# Shaping a minibinder against the ribonuclease P protein

Target, the protein component of ribonuclease P from Pseudomonadota: MGSGSHATKITRSETFGGLLKTRPVAKTDRLMLHALFEDTPPQFGILIPKRLAKRAVDRNTLKRLIRHACQDALGNYQGKFLVRLSKPVCAVGHSDRAAWWTELQQLFNDLSRRVPSQH

Starting binder, 93 residues: MSEEEKKELYDKAAKEFAKEIIEKPPVNPRLARIAAAVMKMINRRDLMMDDEEVIKYLEKRGISREEAEEIVILMLMIDVFIQFKYGKQLGDE

This is the structural model for those sequences.
């Protein structure tokens, strides 16, 4: 059993707006992470712009991968987090999932080096 | 929903968002200029540009980097608005 809180989803669009105004705290080739560090249980949002990923099947595949990565990584943090797609994507097939998971691990490893959890 | 209907929904949502910025008093000239640039970038969404490409595109058209970065943030807020309000109609889970 983990020592942190279960990360839950952000449900209000204005919260996404506040996060987007921050400079990213971590980024990879195709992903950016925004954060507001607060004394609150971890919440996360996922933004996959339709203009960057045109097919819903691809957006849904990415959303599922990102959700799992957030739930895996954010339990030892406090505040609000936003992971967003930052580059165009043509397709996200079954064979692409391992590479995306690796990139998500890079994103959260970058976070942990810059902003260690409080545990 | 057809691809044309999805495009019309996206265009409607983007105009709805921009209207909240442009047409609500008090309007200042800087915000009006930024909103107009956002609408131009909406018309060029077919180019599928990342943030830096949008910034460079706008800089070539005489927009400062500071304002181009604000325009990118507003484009992302439109993306959020579309995701929250129209995501299911556009096939998102």
């Amino acid at each position: 059993m983990g020592s942190g809180s279960h990360a839950t989803k952000i449900t209000r669009s204005e919260t996404f707006g506040g996060l987007l105004k921050t400079r990213p705290v971590a980024k990879t080739d195709r992903l950016m992470l925004h954060a507001l560090f607060e004394d609150t249980p971890p919440q996360f949002g996922i933004l996959i712009p339709k203009r960057l990923a045109k097919r819903a099947v691809d957006r849904n595949t990415l959303k599922r991968l990102i959700r799992h990565a957030c739930q895996d990584a954010l339990g030892n943090y406090q505040g609000k987090f936003l992971v967003r797609l930052s580059k165009p994507v043509c397709a996200v097939g079954h064979s692409d999932r391992a590479a995306w998971w690796t990139e998500l691990q890079q994103l959260f490893n970058d976070l942990s080096r810059r902003v260690p959890s409080q545990h | 929903m057809s691809e044309e209907e999805k495009k019309e929904l996206y265009d409607k949502a983007a105009k709805e968002f921009a209207k909240e910025i442009i047409e609500k008093p008090p309007v200042n000239p800087r915000l009006a200029r930024i909103a107009a640039a956002v609408m131009k970038m909406i018309n060029r969404r077919d180019l599928m540009m990342d943030d830096e490409e949008v910034i460079k595109y706008l800089e070539k058209r005489g927009i400062s980097r500071e304002e181009a970065e604000e325009i990118v943030i507003l484009m992302l807020m439109i993306d959020v608005f579309i995701q929250f309000k129209y995501g299911k109609q556009l096939g998102d889970e």

The target's site combines hydrophobic residues, including Phe16, Leu20 and Leu47, with basic ones such as Lys21, Arg51, Arg59 and Arg84. The binder meets it mainly through helix 4, its tail and the loop before helix 3. Nothing here is measured: all structures and binding effects are model predictions.

Each mutant is built on and compared with the incumbent, the best design so far. Replacements are always in the binder.

## 1. Position 79

Q: Asp79, in helix 4, touches target Pro49 and forms a salt bridge with target Arg51. What does lysine in place of Asp79 do?

A: Computed binding holds level, and the start remains the incumbent. Lysine loses the bridge and nears positive target Arg59, but lies against target Leu47 and Pro49. New contacts elsewhere may compensate.

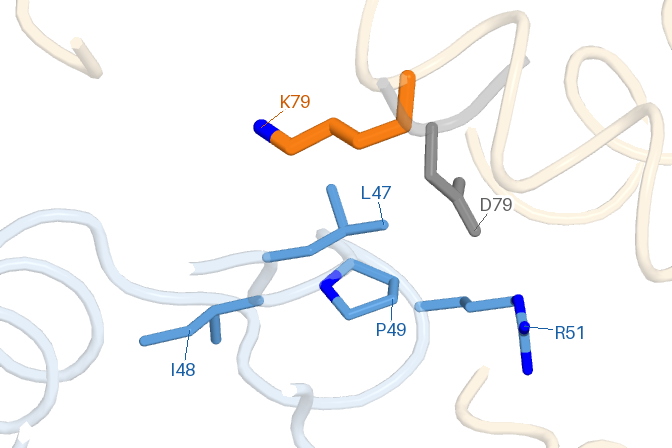
Lysine (orange) in place of Asp79 (gray), with target Leu47, Pro49 and Arg51 (blue). These views use one predicted model apiece and draw its polar contacts as dashes; some don't hold up in repeat predictions, and the text doesn't count them.

## 2. Positions 75, 77 and 92

Q: In helix 4, Met75 touches target Arg51 and Met77 target Gly17 and Lys21; the tail's Asp92 pairs with target Arg59. What about arginine in place of Met75, tyrosine in place of Met77 and proline in place of Asp92?

A: Predicted affinity is lower. Tyrosine hydrogen-bonds to target Gly17's backbone, but arginine brings like charge toward target Arg51, and the tail loses its Arg59 bridge and some backbone bonds. Either could contribute.

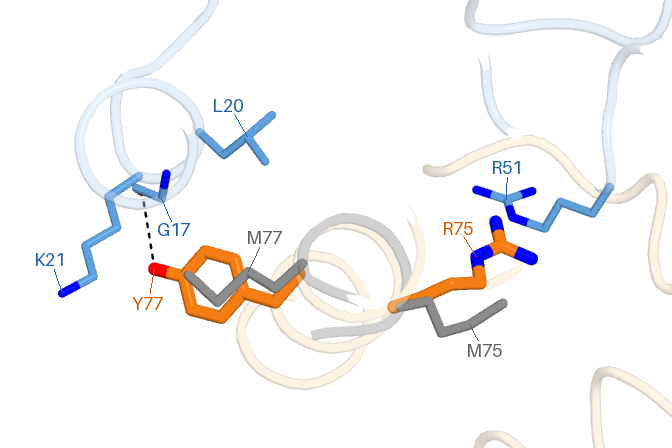
Tyrosine and arginine in place of Met77 and Met75, with target Gly17, Lys21 and Arg51.

## 3. Position 90

Q: Leu90 ends helix 4, touching target Lys50 and bonding through its backbone to target Arg59. How does valine in place of Leu90 fare?

A: The modelled interface improves, making this the incumbent. Valine keeps only the backbone bond, while binder Ile42 and Met48 gain contacts with target Arg51 and Val89. The benefit may be indirect.

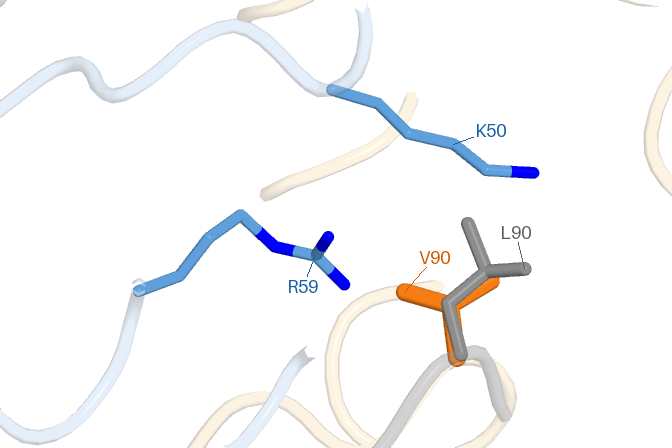
Valine in place of Leu90, with target Lys50 and Arg59.

## 4. Position 84

Q: Phe84, in helix 4, rests against target Thr11, Arg12, Ser13 and Phe16. What follows from asparagine in place of Phe84?

A: Predicted affinity hardly moves, so phenylalanine stays. Asparagine hydrogen-bonds to target Ser13 and neighboring binder Gln83 gains contacts, perhaps offsetting the lost ring.

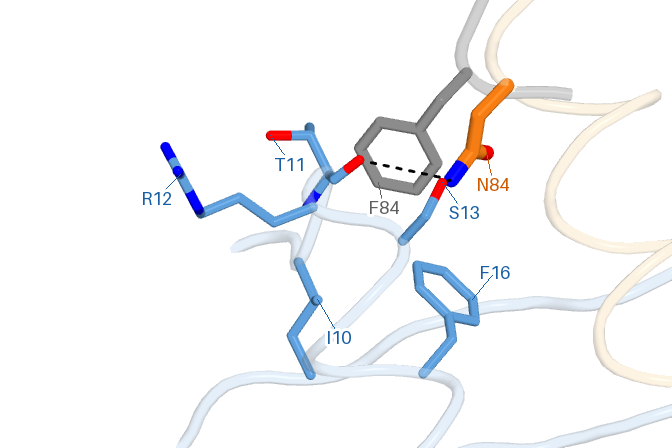
Asparagine in place of Phe84, with target Thr11, Arg12, Ser13 and Phe16.

## 5. Position 79

Q: Asp79 still touches target Pro49 and pairs with target Arg51. Does glutamate in place of Asp79 matter?

A: The predicted effect is neutral, and aspartate remains. The longer acid swaps the salt bridge for a hydrogen bond to target Lys50's backbone, apparently an even trade.

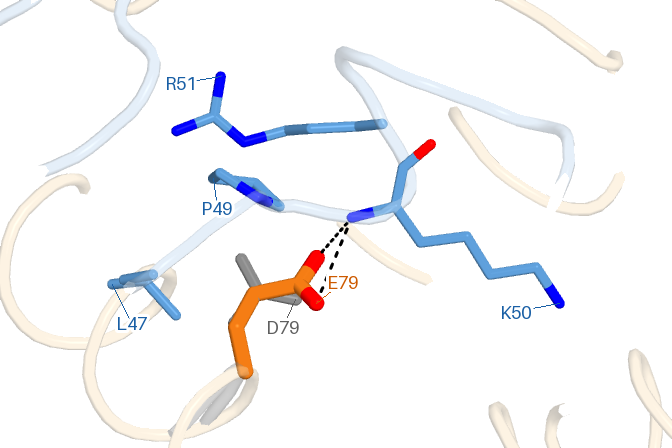
Glutamate in place of Asp79, with target Pro49, Lys50 and Arg51.

## 6. Position 25

Q: Pro25 sits in a loop, making no lasting contact with the target. What comes of glutamate in place of Pro25?

A: Computed binding goes up, and Glu25 joins Val90 in the incumbent. It forms a salt bridge with target Lys21, probably helping because it adds an attraction where proline offers none.

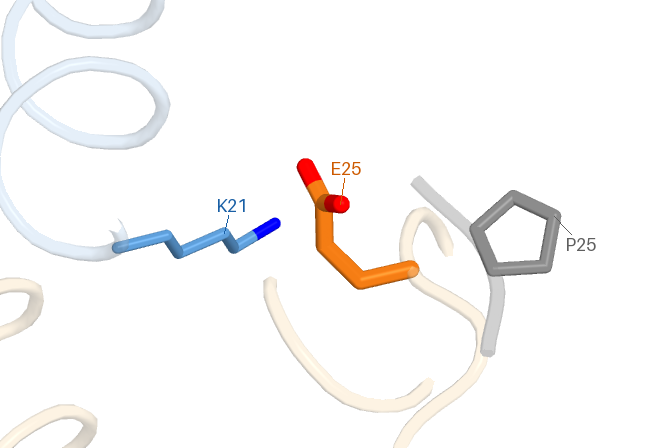
Glutamate in place of Pro25, with target Lys21.

## 7. Positions 45, 54 and 79

Q: Binder Arg45 (helix 2) and Val54 (helix 3) lack consistent target contacts; Asp79 touches target Pro49. What about leucine in place of Arg45, isoleucine in place of Val54 and glutamate in place of Asp79?

A: Predicted binding is similar, and none is kept. Leucine stays unengaged, isoleucine reaches target Arg51, and glutamate adds target Leu47 and Lys50. Contacts lost by binder Met75 and Gln83 may cancel these gains.

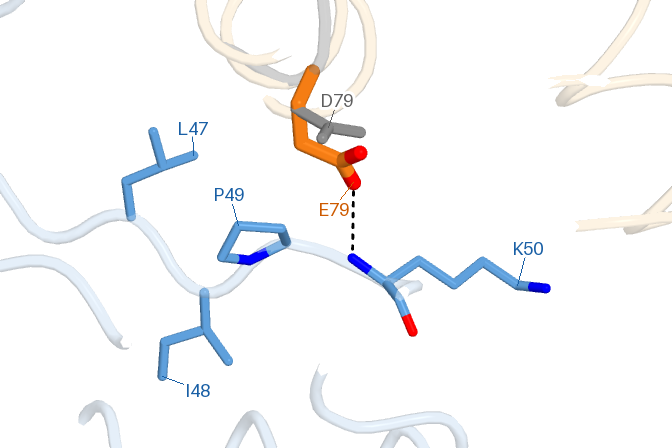
Glutamate in place of Asp79, with target Leu47, Pro49 and Lys50.

## 8. Positions 79, 81 and 90

Q: Along helix 4, Asp79 touches target Pro49, Phe81 touches target Ser13, and Val90's backbone bonds to target Arg59. What happens with glutamate in place of Asp79, lysine in place of Phe81 and leucine in place of Val90?

A: This is a better predicted binder, and all three carry forward. Glutamate again reaches target Leu47 and Lys50, lysine grazes target Ser13 and Glu14, and leucine skims target Ala56 and Arg59. Lysine may suit its acidic neighbor, but no single replacement can be credited.

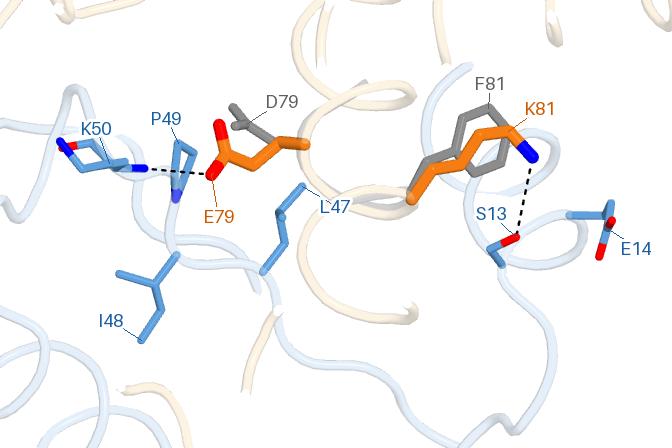
Glutamate and lysine in place of Asp79 and Phe81, with target Ser13, Glu14, Leu47 and Lys50.

## 9. Position 48

Q: The loop residue Met48 nestles among target Leu52, Lys54, Pro88 and Val89. What does proline in place of Met48 do?

A: Computed binding is much the same; methionine stays. Of those partners proline keeps only Pro88, but a new salt bridge from binder Asp46 to target Lys54 may compensate.

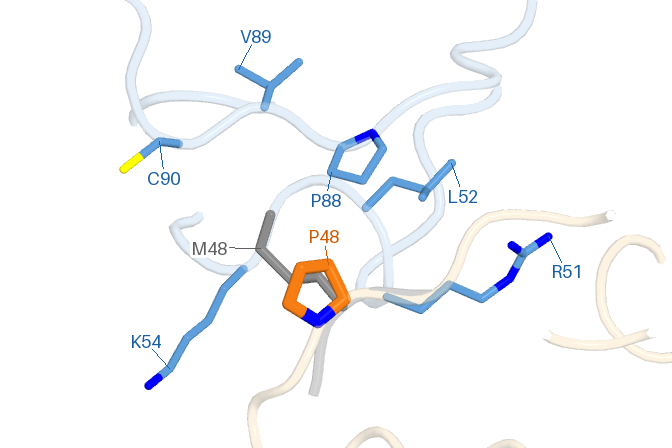
Proline in place of Met48, with target Leu52, Lys54, Pro88 and Val89.

## 10. Position 49

Q: In the same loop, Met49 hydrogen-bonds through its backbone to target Arg51. How does tyrosine in place of Met49 fare?

A: The predicted effect is negligible, and the incumbent stands. Tyrosine retains part of that bonding, which plausibly depends little on the side chain.

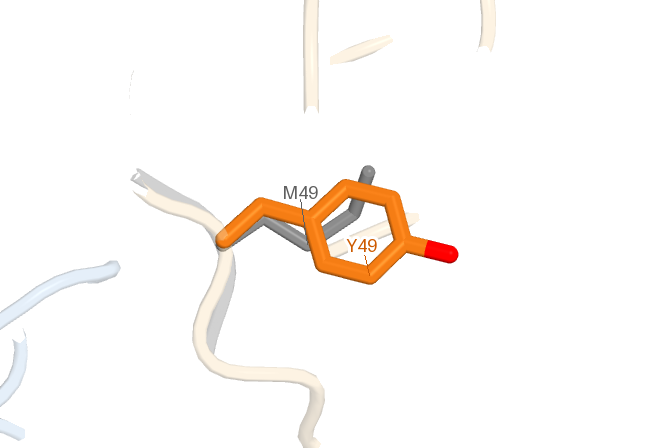
Tyrosine in place of Met49, with no target residue near enough to draw.

## 11. Position 54

Q: Val54 now brushes target Arg51. What does isoleucine in place of Val54 do alone?

A: Predicted affinity stays level, so valine remains. Isoleucine presses against target Arg51 while binder Met75 loses that contact, suggesting one simply substitutes for the other.

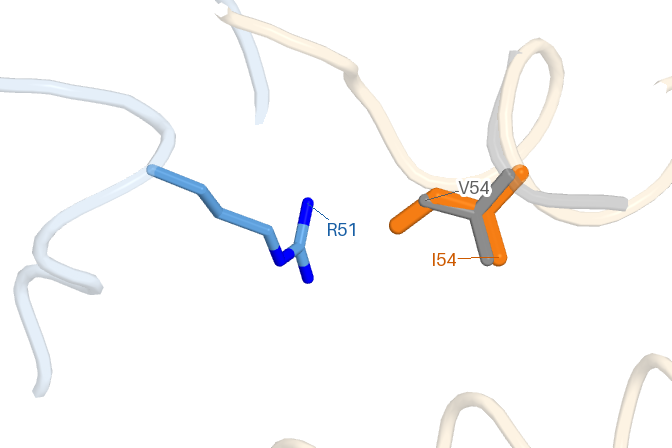
Isoleucine in place of Val54, with target Arg51.

## 12. Position 51

Q: Binder Asp51, in helix 3, forms salt bridges with target Arg51 and Arg84. What follows from alanine in place of Asp51?

A: Computed binding scarcely changes; aspartate stays. Alanine only grazes target Arg51, while binder Met48 gains packing. The bridges may contribute little overall, since pairing charges costs them some hydration.

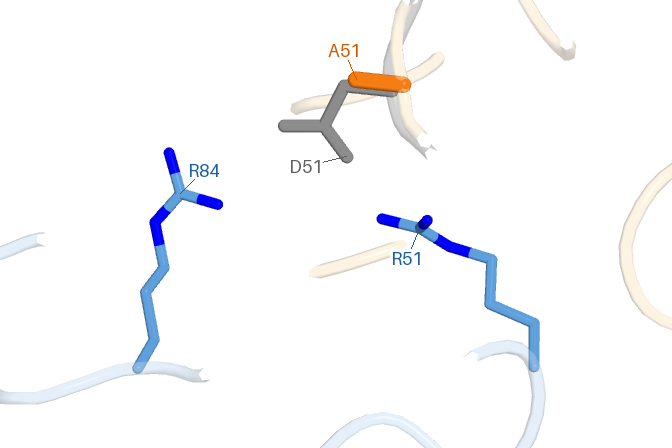
Alanine in place of Asp51, with target Arg51 and Arg84.

## 13. Positions 48, 80 and 90

Q: Met48 lies among target Leu52, Lys54, Pro88 and Val89; helix 4's Val80 meets target Ser13, Phe16 and Leu47; Leu90 skims target Ala56 and Arg59. What about glycine in place of Met48, arginine in place of Val80 and lysine in place of Leu90?

A: The modelled interface deteriorates sharply. Glycine makes only glancing contact, arginine keeps just target Phe16, and lysine finds no steady partner. The binder's Glu25 bridge and some loop hydrogen bonds also disappear. A bulky charge on a hydrophobic patch is a plausible cause, though it is not tested alone.

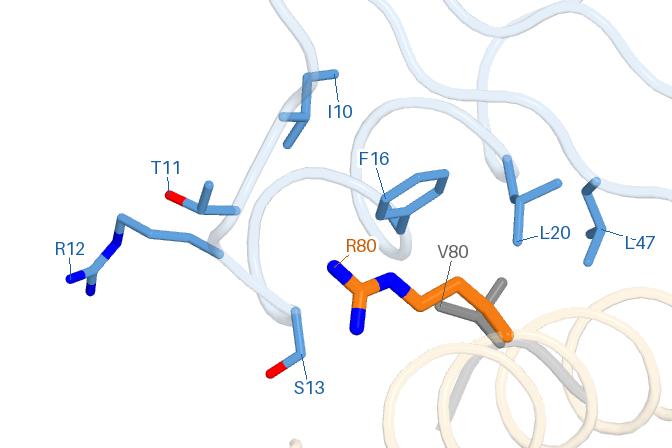
Arginine in place of Val80, with target Ser13, Phe16, Leu20 and Leu47.

## 14. Position 83

Q: Gln83, in helix 4, lightly contacts target Leu47, Ile48 and Lys63. Does isoleucine in place of Gln83 matter?

A: The mutant is a comparable predicted binder and is not kept. Isoleucine merely brushes target Leu47, so probably neither side chain contributes much here.

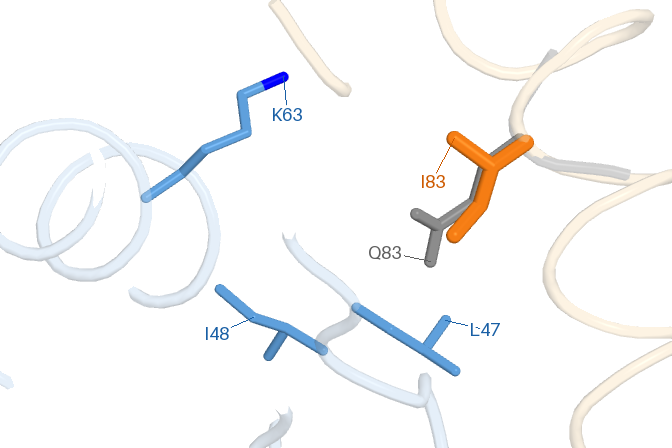
Isoleucine in place of Gln83, with target Leu47, Ile48 and Lys63.

## 15. Positions 47, 50 and 79

Q: In the binder's loop, Leu47's backbone bonds to target Lys54, and Asp50 grazes several target residues, including Pro88. Glu79 engages target Leu47, Pro49 and Lys50. What happens with isoleucine in place of Leu47, tyrosine in place of Asp50 and arginine in place of Glu79?

A: Computed binding goes down. Isoleucine loses the backbone bond, tyrosine leans on target Pro88, and arginine bonds to target Ile48's backbone while approaching target Arg59. Repulsion may contribute, but lysine is tolerated at 79, so the loop replacements could matter as much.

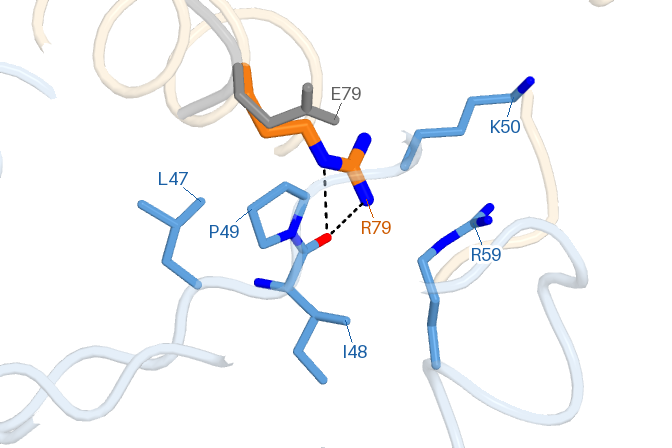
Arginine in place of Glu79, with target Leu47, Ile48, Pro49 and Arg59.

## 16. Position 77

Q: Met77 lies against target Gly17 and Lys21. What comes of isoleucine in place of Met77?

A: Predicted affinity is essentially unchanged, and methionine remains. Isoleucine keeps only target Gly17, suggesting the packing against target Lys21 is dispensable.

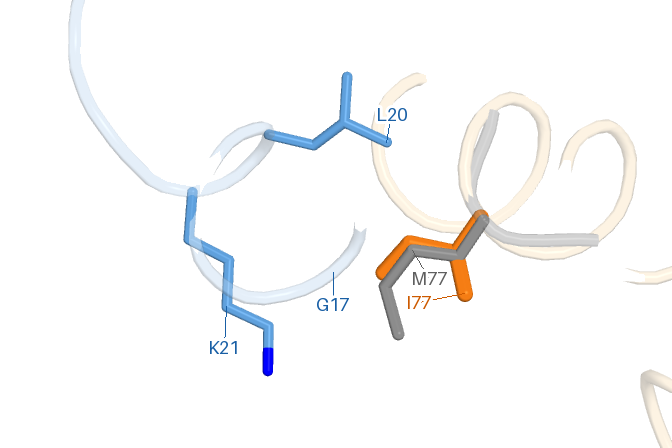
Isoleucine in place of Met77, with target Gly17, Leu20 and Lys21.

## 17. Position 42

Q: Ile42, in helix 2, rests on target Arg51. How does valine in place of Ile42 fare?

A: Computed binding holds steady, as does the incumbent. Valine makes the same contact, so the extra carbon seems unnecessary.

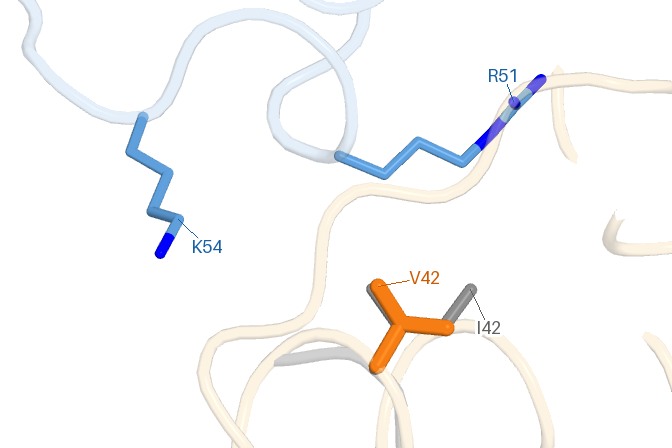
Valine in place of Ile42, with target Arg51 and Lys54.

## What the predictions favor

The best design overall is mutant 8: MSEEEKKELYDKAAKEFAKEIIEKEPVNPRLARIAAAVMKMINRRDLMMDDEEVIKYLEKRGISREEAEEIVILMLMIEVKIQFKYGKQLGDE

It differs from the start by Glu25, Glu79 and Lys81, with position 90 back at leucine. It is a far better predicted binder, with a confidently modelled interface.

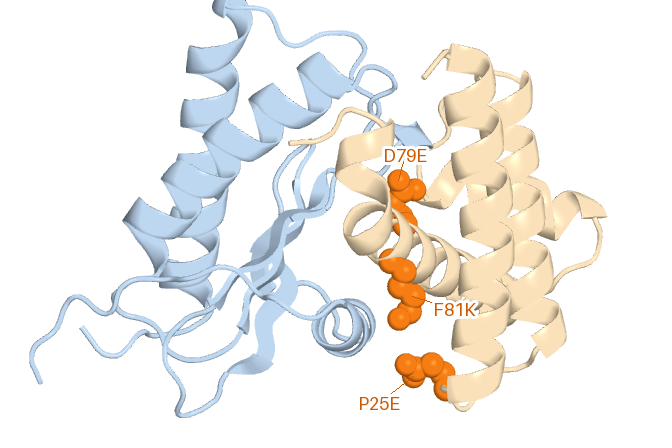
The final complex, target pale blue and binder pale orange, with side chains that differ from the start as orange spheres.

The predictions favor a hydrophobic face on helix 4, with binder Leu76 and Val80 covering target Phe16, Leu20 and Leu47, although Leu76 is never varied. Around it, they favor an acid at binder position 25 for target Lys21, and Glu79, Lys81 and Leu90 as a set. Backbone bonds from the binder's 47–49 loop and tail, plus Asp92's salt bridges, extend the interface.

Binder positions 42, 48, 49, 51, 54, 77, 79, 83 and 84 tolerate the single replacements tried, even where contacts look extensive. The warnings come only from combined replacements and remain tentative: avoid a bulky charge at 80, added positive charge facing target Arg51, and changes that loosen the loop or tail while also disturbing helix 4.